# Mutations in a minibinder against a cyclic nucleotide-binding domain-containing protein

The target was a cyclic nucleotide-binding domain-containing protein from Betaproteobacteria.

Target sequence: MSLVIDTLRTSTITEELSDAEVDILAGLFEVRDYKAGEAIVQPNGDHPDNLYILAHGDIEVRLQSGEGESTIHVLKPGDLAGMITFVGGAASQVSAALYAVGNTKVLSLERARFESLINSHPMIVYKVMRGVARNMHGIVRRVNVQSAELSNYIYRTHGRY

Starting binder sequence: MSKEDKEIIKGLRETLKTLEDALDEVKEANKKSPNYYYEILIEFLEDLIKFFKKLLKKQKKKS

Folding the sequences together gives this model.
């Protein structure tokens, strides 16, 4: 639990949350431990609509192509993954696979658990999603930036191509 | 409705406007120089807008 709260307090999605609101949100996250090479998100398996926050270690983002998997990015502690499916549930989109590099701890939040707060704690939902929206607005301001920079950011943030 | 409820609804509307403006910018960029990564960003922005519209509707009903 302290790992969850510490990780959440440093995350951009909790910038506007009070300590009490962070405690409530923390109760919805699971901590999952992975060994080197373990898949966090399988390339062809079920893709639950989860938001992931890397707490410790590194995550390789691998993209499926006609010739196999290619590593396109490495996530660092504090980075988010899975935001596209978490927000929209776009199951028809090609998903990136996520693999642990070394011993890795990941916070995992199911969309259904987060949505359970909509009626009881709508302020938490609003503040978290506003943090997501501010992150995306920063991406758009860089849309005039080199294609490589946009591509790298999209893969890191969304877990897609 | 309370002062806090009004601030939440105002914040939701401002967020939606920001996202809608961002979506228009990316759509224009994609028109000028078609790029598959712009298409991905468009889809993500559309999903975000949809989520905030749903949340705004729920907040209005509460009041």
């Amino acid at each position: 639990m302290s790992l969850v709260i510490d990780t959440l307090r440093t995350s951009t999605i909790t910038e506007e949350l009070s300590d009490a609101e962070v405690d409530i949100l923390a109760g919805l996250f699971e901590v999952r431990d992975y060994k080197a090479g373990e898949a966090i998100v399988q390339p062809n398996g079920d893709h639950p609509d989860n938001l992931y926050i890397l707490a410790h270690g590194d995550i390789e983002v691998r993209l499926q192509s006609g010739e196999g998997e290619s590593t396109i990015h490495v996530l660092k502690p504090g980075d988010l993954a899975g935001m596209i499916t978490f927000v929209g549930g776009a199951a028809s989109q090609v998903s990136a696979a996520l693999y642990a590099v070394g011993n890795t701890k990941v916070l995992s939040l199911e969309r259904a658990r987060f949505e359970s707060l909509i009626n009881s704690h709508p302020m938490i939902v609003y503040k978290v999603m506003r943090g997501v929206a501010r992150n995306m607005h920063g991406i758009v301001r860089r849309v005039n930036v080199q294609s490589a920079e946009l591509s790298n950011y999209i893969y890191r943030t969304h877990g897609r191509y | 409705m309370s002062k806090e409820d009004k601030e939440i609804i105002k914040g939701l509307r401002e967020t939606l406007k920001t996202l809608e403006d961002a979506l228009d910018e990316v759509k224009e960029a994609n028109k000028k120089s078609p790029n598959y990564y712009y298409e991905i960003l468009i889809e993500f922005l559309e999903d975000l807008i949809k989520f905030f519209k749903k949340l705004l509707k729920k907040q209005k009903k509460k009041s």

Nothing was measured in the lab; all structures and all effects on binding were predicted by a model.

1. The first mutant of the binder carried L45Y and K54R, both in helix 2. Predicted verdict: an improved binder. L45 had rested on target M136, whereas the tyrosine lay against target H137 and hydrogen-bonded to it. K54 had lacked a steady partner, but the arginine formed a salt bridge with target E115. Either new polar contact may have helped, and this mutant became the current lead.

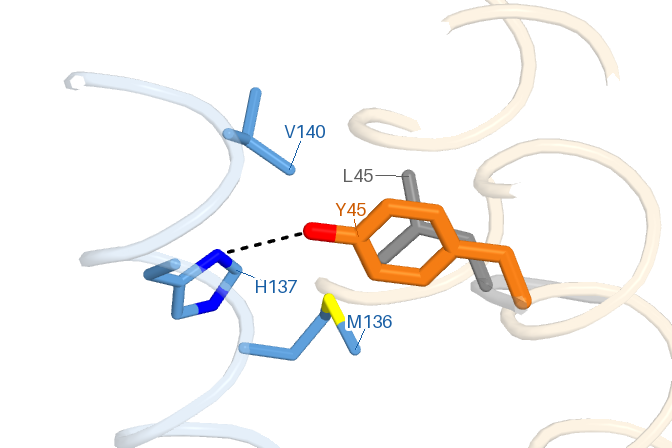
Binder mutation L45Y, with the old side chain in gray, the new one in orange, and target M136, H137 and V140 in blue. Here and below, any dashes link polar atoms that lie close in one sampled model; the text follows the consensus of the predictions, so the two can differ.

2. G11A in helix 1, with L41V and F44E in helix 2, had essentially no effect on predicted binding. A11 touched target M123 and Y126 in place of a backbone hydrogen bond to Y126. The shorter V41 lost target V140, and E44 kept only M83 from the phenylalanine's broad hydrophobic patch on the target. The binder shifted, and new helix 1 contacts with target M129 and A133 may have offset the losses. The lead was unchanged.

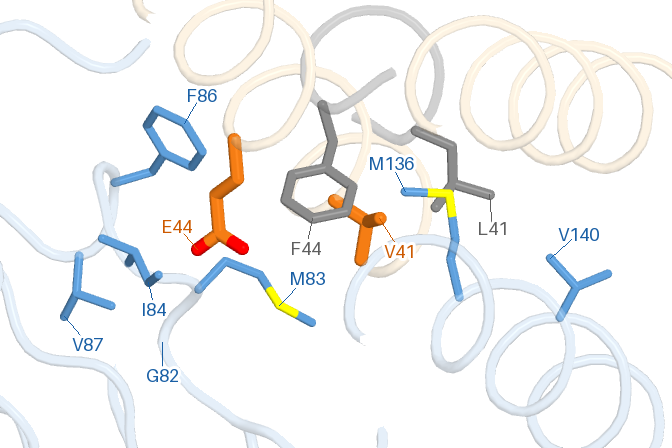
F44E and L41V near target M83, I84, V87, M136 and V140.

3. Once L48P and L55I were introduced into helix 2, predicted binding became far weaker. L48 had sat against target V87 and A133, and L55 against target Y126, but the mutant could not be placed reliably. Proline lacks the backbone NH needed for helical hydrogen bonding, so a disrupted helix was a plausible cause, though L55I may have contributed. Neither was kept.

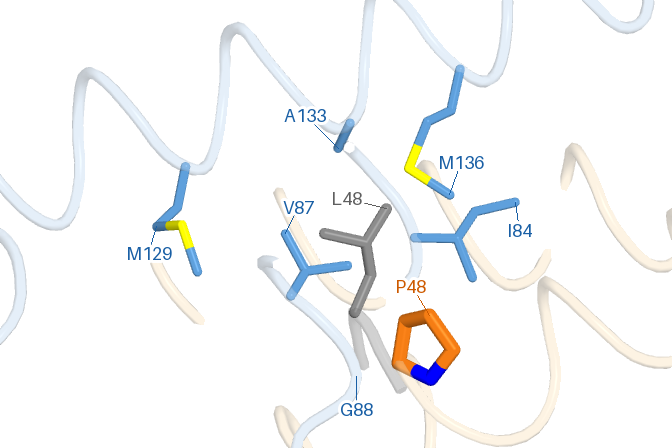
L48P among target I84, V87, M129, A133 and M136.

4. E43D and R54N, in helix 2, likely made the binder neither tighter nor looser than the current lead. E43 had only grazed target A91, Q93 and V94, and the shorter aspartate had no steady partner. N54 gave up the salt bridge to target E115, and binder Y45 lost its hydrogen bond to target H137 while gaining contact with M136. Neither polar link seemed essential here, and the lead stood.

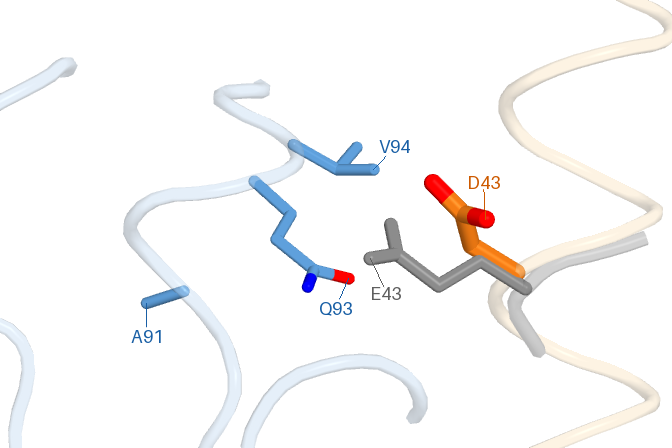
E43D beside target A91, Q93 and V94.

5. The predicted consequence of D47A, in helix 2, was strengthened binding. Both residues lay against target V87 and G88, which offer no positive charge to balance a carboxylate, so a small, nonpolar, helix-favoring alanine probably fitted better. Binder I8 also gained target P122 and Y126, and binder E43 hydrogen-bonded to the backbone of target A90. This mutant became the current lead.

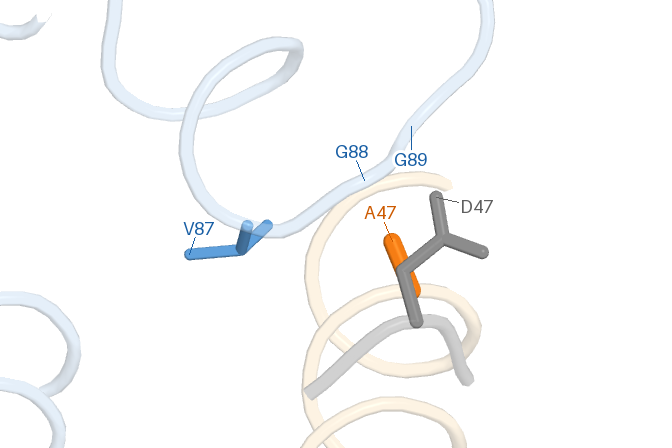
D47A next to target V87, G88 and G89.

6. The next mutant combined E7D in helix 1 with Y38F and L55F in helix 2. Predicted verdict: an impaired binder. D7 no longer reached target M123, and position 38 moved from target V145 to L150. The bulkier F55 added target P122 and V125 to I118 and Y126, but binder L48 and F52 lost target M129 and Y126, respectively. The ring may have displaced its neighbors, although no mutation was isolated. All were dropped.

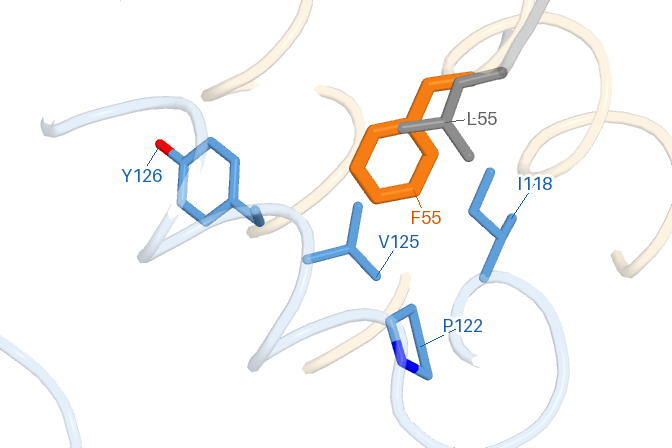
L55F with target I118, P122, V125 and Y126.

7. I40T, in helix 2, weakened predicted binding. The isoleucine had leaned on target V94, while the smaller, more polar threonine met target I84 instead. Binder I8 also lost target P122 and Y126, and binder L48 lost target M129, suggesting that a hydrophobic residue at 40 helped seat both helices. I40 was retained.

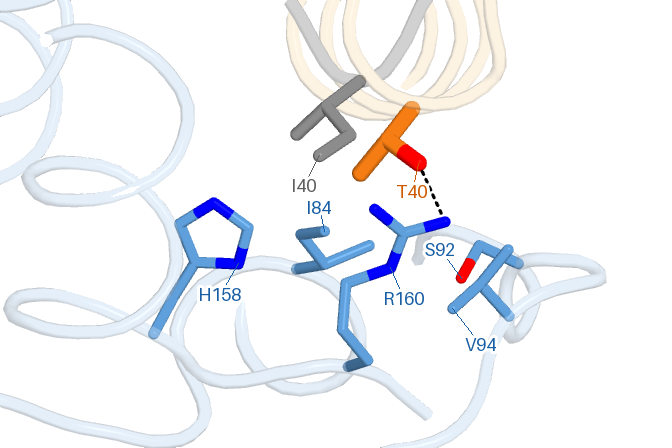
I40T near target I84, S92 and V94.

8. Once E25A entered helix 1 and Y45F and Q59R entered helix 2, the design became a far weaker binder in the model. In the current lead, E25 had sat near the like-charged target E149, Y45 had no steady partner, and Q59 had touched target P122. The mutant had no dependable placement, and the old contacts did not explain so large a drop. It was discarded.

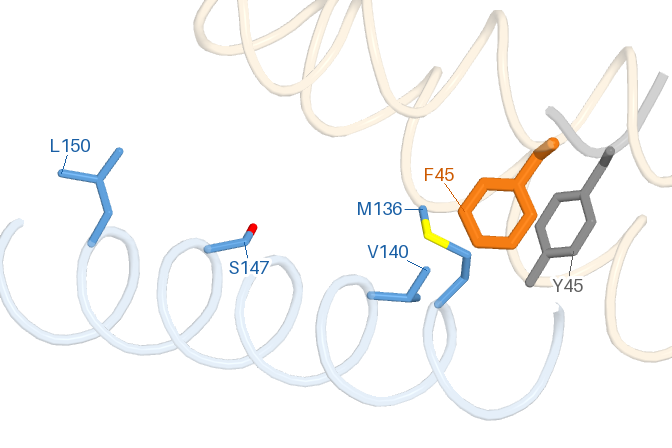
Y45F with target M136, V140, S147 and L150.

9. E14D, in helix 1, likely made the binder looser than the current lead. The glutamate had hydrogen-bonded to target Y161, whereas aspartate, with the same charge but one methylene fewer, held no steady contact. Reach therefore seemed to matter. Binder I8 also lost target Y126, and E14 stayed.

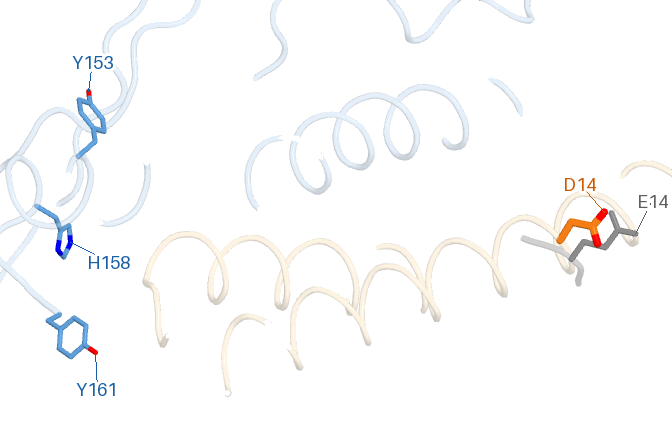
E14D near target Y153, H158 and Y161.

10. The computed consequence of I8V and A29R, both in helix 1, was greatly weakened binding. I8 had spanned target P122, M123 and Y126, but valine reached only M123. A29 had made no steady contact, and the arginine merely brushed target N144. The lost hydrophobic contacts looked the likelier cause, and neither mutation was kept.

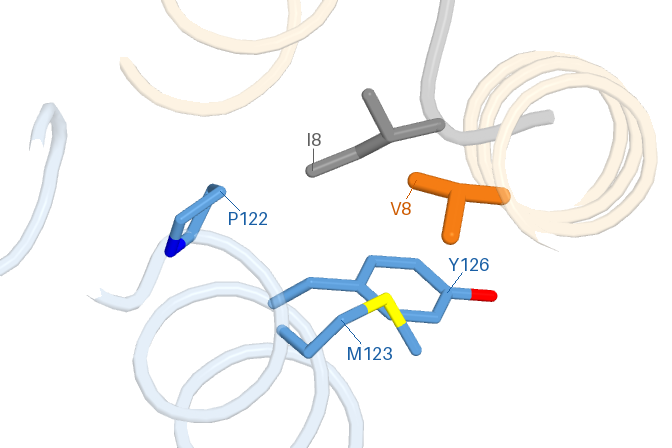
I8V beside target P122, M123 and Y126.

11. This mutant carried I8V alone. Predicted verdict: a severely impaired binder. Valine again kept target M123 and lost P122 and Y126. The binder shifted, and new hydrogen bonds to the backbones of target V94 and N119 did not compensate. Removing one methylene was thus enough for a large predicted loss, probably because I8 anchored helix 1 in this lead. The isoleucine stayed.

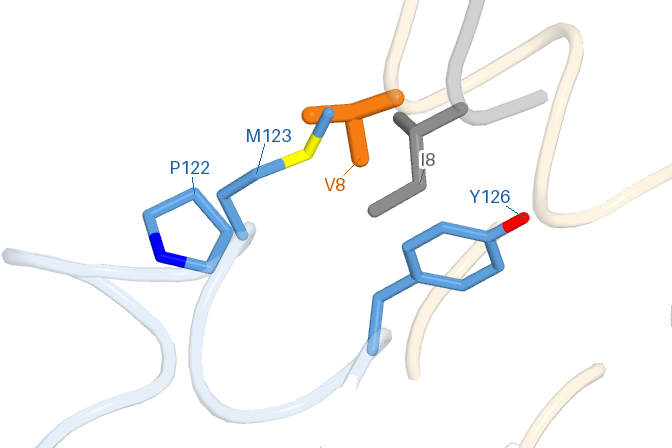
I8V with target P122, M123 and Y126.

12. Y37I, F44T and F51Y, all in helix 2, greatly improved predicted binding. I37 kept the tyrosine's contact with target V143 and added I72 and H73. The smaller T44 held target M83, I84 and M136 while releasing V87, V132 and A133. Y51 kept target M129 and exchanged E115 and V125 for V87. The binder shifted, bringing its T15, L19 and V26 onto target R130, A133 and V140, while binder I8 left target P122 and helix 1 lost its hydrogen bonds to target Y126. Less bulk at 37 and 44 may have let the helices settle differently, but no single mutation could be credited. This mutant became the current lead.

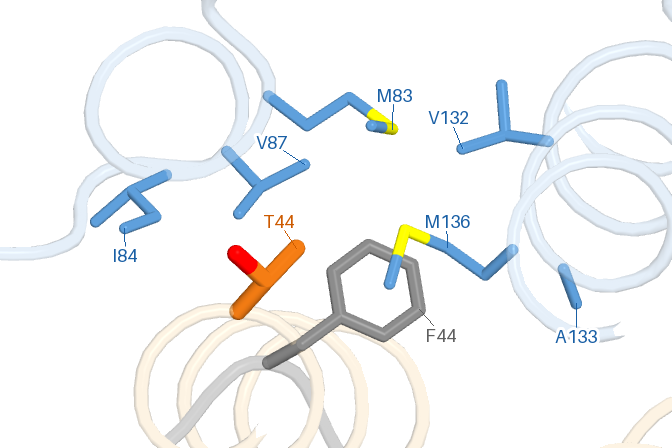
F44T among target M83, I84, V87, V132, A133 and M136.

13. Once I8V and K17R were introduced into helix 1, with S33R in the loop, predicted binding was neither tighter nor weaker. Valine now matched the isoleucine's contacts with target M123 and Y126, which may explain why it was tolerated. Position 17 had no steady partner either way, and R33 still touched target S147 without the serine's hydrogen bond. The lead was unchanged.

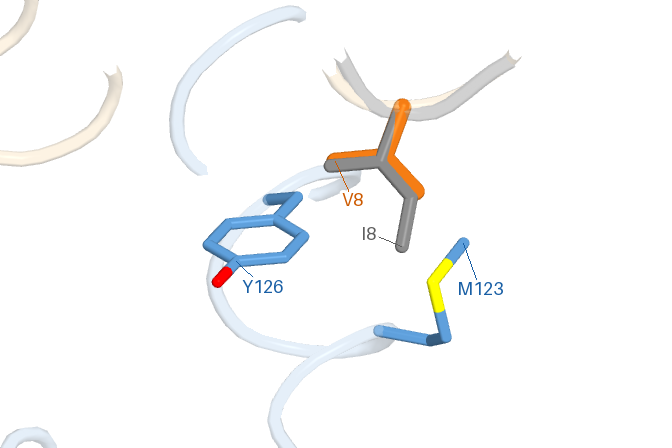
I8V next to target M123 and Y126.

14. E4F and V26A in helix 1, with F52L in helix 2, likely made the binder far looser than the current lead. F4 lay against target P122 and M123, where glutamate had only skimmed M123. However, A26 lost target V140, L52 kept target M129 but lost R130, and binder Y45 no longer rested on target H137. Trimming the hydrophobic side chains probably outweighed the gain, and the mutant was rejected.

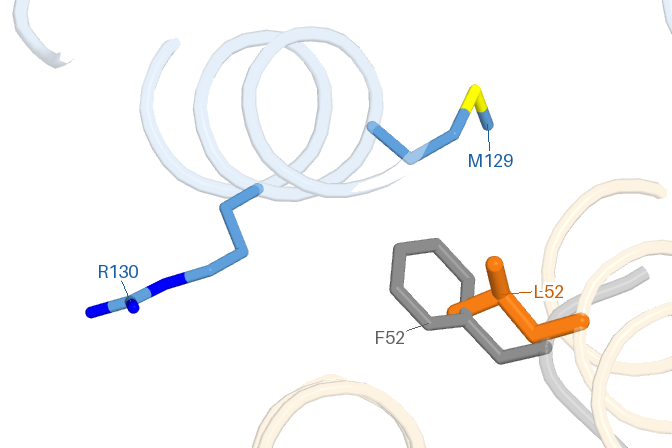
F52L beside target M129 and R130.

15. The modelled consequence of I37H, Y45F and K58V, all in helix 2, was greatly weakened binding. The more polar H37 lost target I72, H73 and V143. Lacking a hydroxyl, F45 stayed on target M136 and V140 but gave up hydrogen bonds to H137 and the M136 backbone. Either loss could have accounted for the drop. V58 settled against target I118, which lysine had only brushed. None was carried forward.

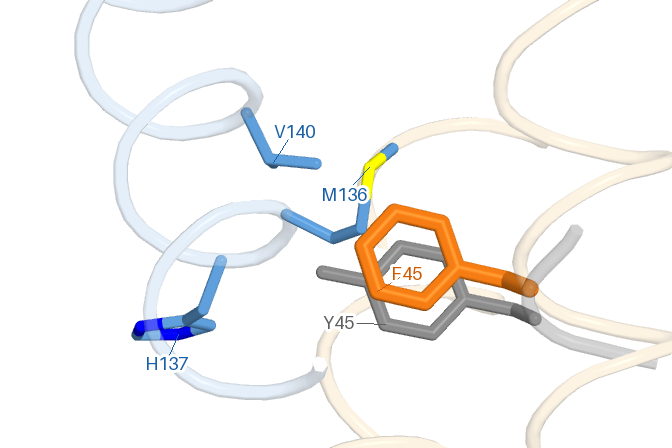
Y45F near target M136, H137 and V140.

16. This mutant paired T18S with A29R in helix 1. Predicted verdict: an equivalent binder. Serine preserved the threonine's hydrogen bond to target H137, suggesting that the methyl group was dispensable. R29 turned a marginal contact with target N144 into a closer one with a hydrogen bond, without evident benefit. The lead stood.

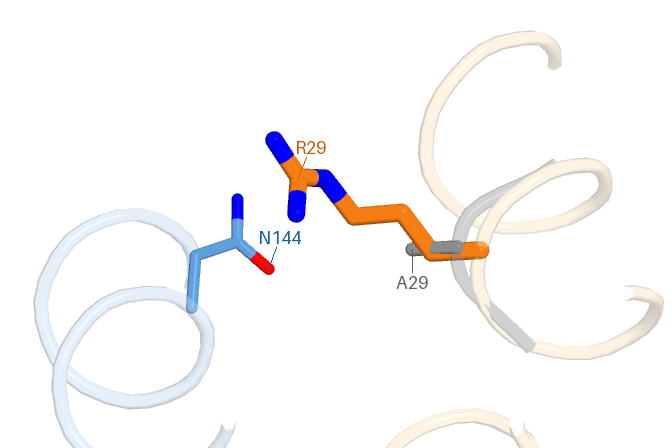
A29R beside target N144.

17. I8V alone, in helix 1, had no appreciable effect on the current lead's predicted binding. Both side chains touched target M123 and Y126. In mutant 11, the same mutation had cost contacts with target P122 and Y126, so the need for isoleucine apparently depended on how the binder sat. The mutation was not adopted.

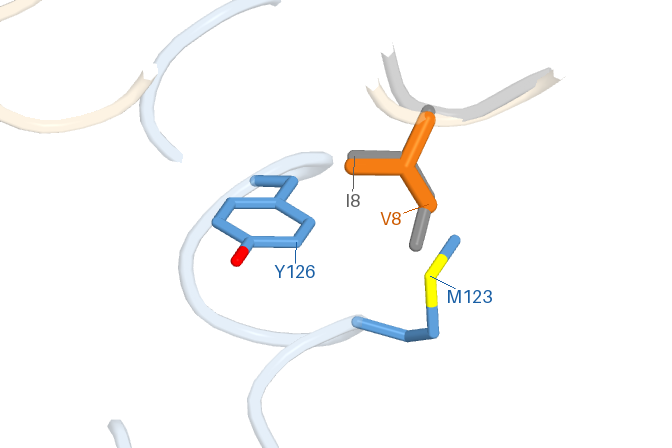
I8V with target M123 and Y126.

The best design was mutant 12, which carried Y37I, F44T, L45Y, D47A, F51Y and K54R. It was predicted to bind far better than the start, with a confidently modelled interface.

Final binder sequence: MSKEDKEIIKGLRETLKTLEDALDEVKEANKKSPNYIYEILIETYEALIKYFKRLLKKQKKKS

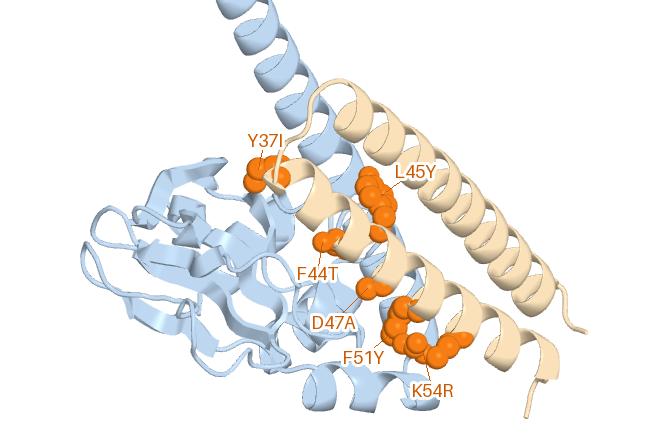
The final complex, with the target in pale blue, the binder in pale orange, and side chains that differ from the start as orange spheres.

Against this target, the predictions favored a largely hydrophobic face on binder helix 2. It placed I37 against target I72, H73 and V143, I40 against target V94, L48 against target V132, and aromatic residues 51 and 52 against target M129. Alanine was preferred to aspartate at 47, and 44 did not need a large ring. Tyrosine appeared to suit 45, where it combined nonpolar contact with hydrogen bonds to target M136 and H137, although that position was never changed alone.

On helix 1, the predictions favored an aliphatic residue at 8 that reached target M123 and Y126, with isoleucine the safer choice. The best design also had a hydroxyl at 18 for target H137, and hydrophobic residues at 19 and 26 for target A133 and V140. In an earlier lead, threonine at 40 and aspartate at 14 were each disfavored. On the less direct evidence of combined mutations, the predictions also argued against proline at 48, histidine at 37, phenylalanine at 45, and smaller side chains at 26 and 52.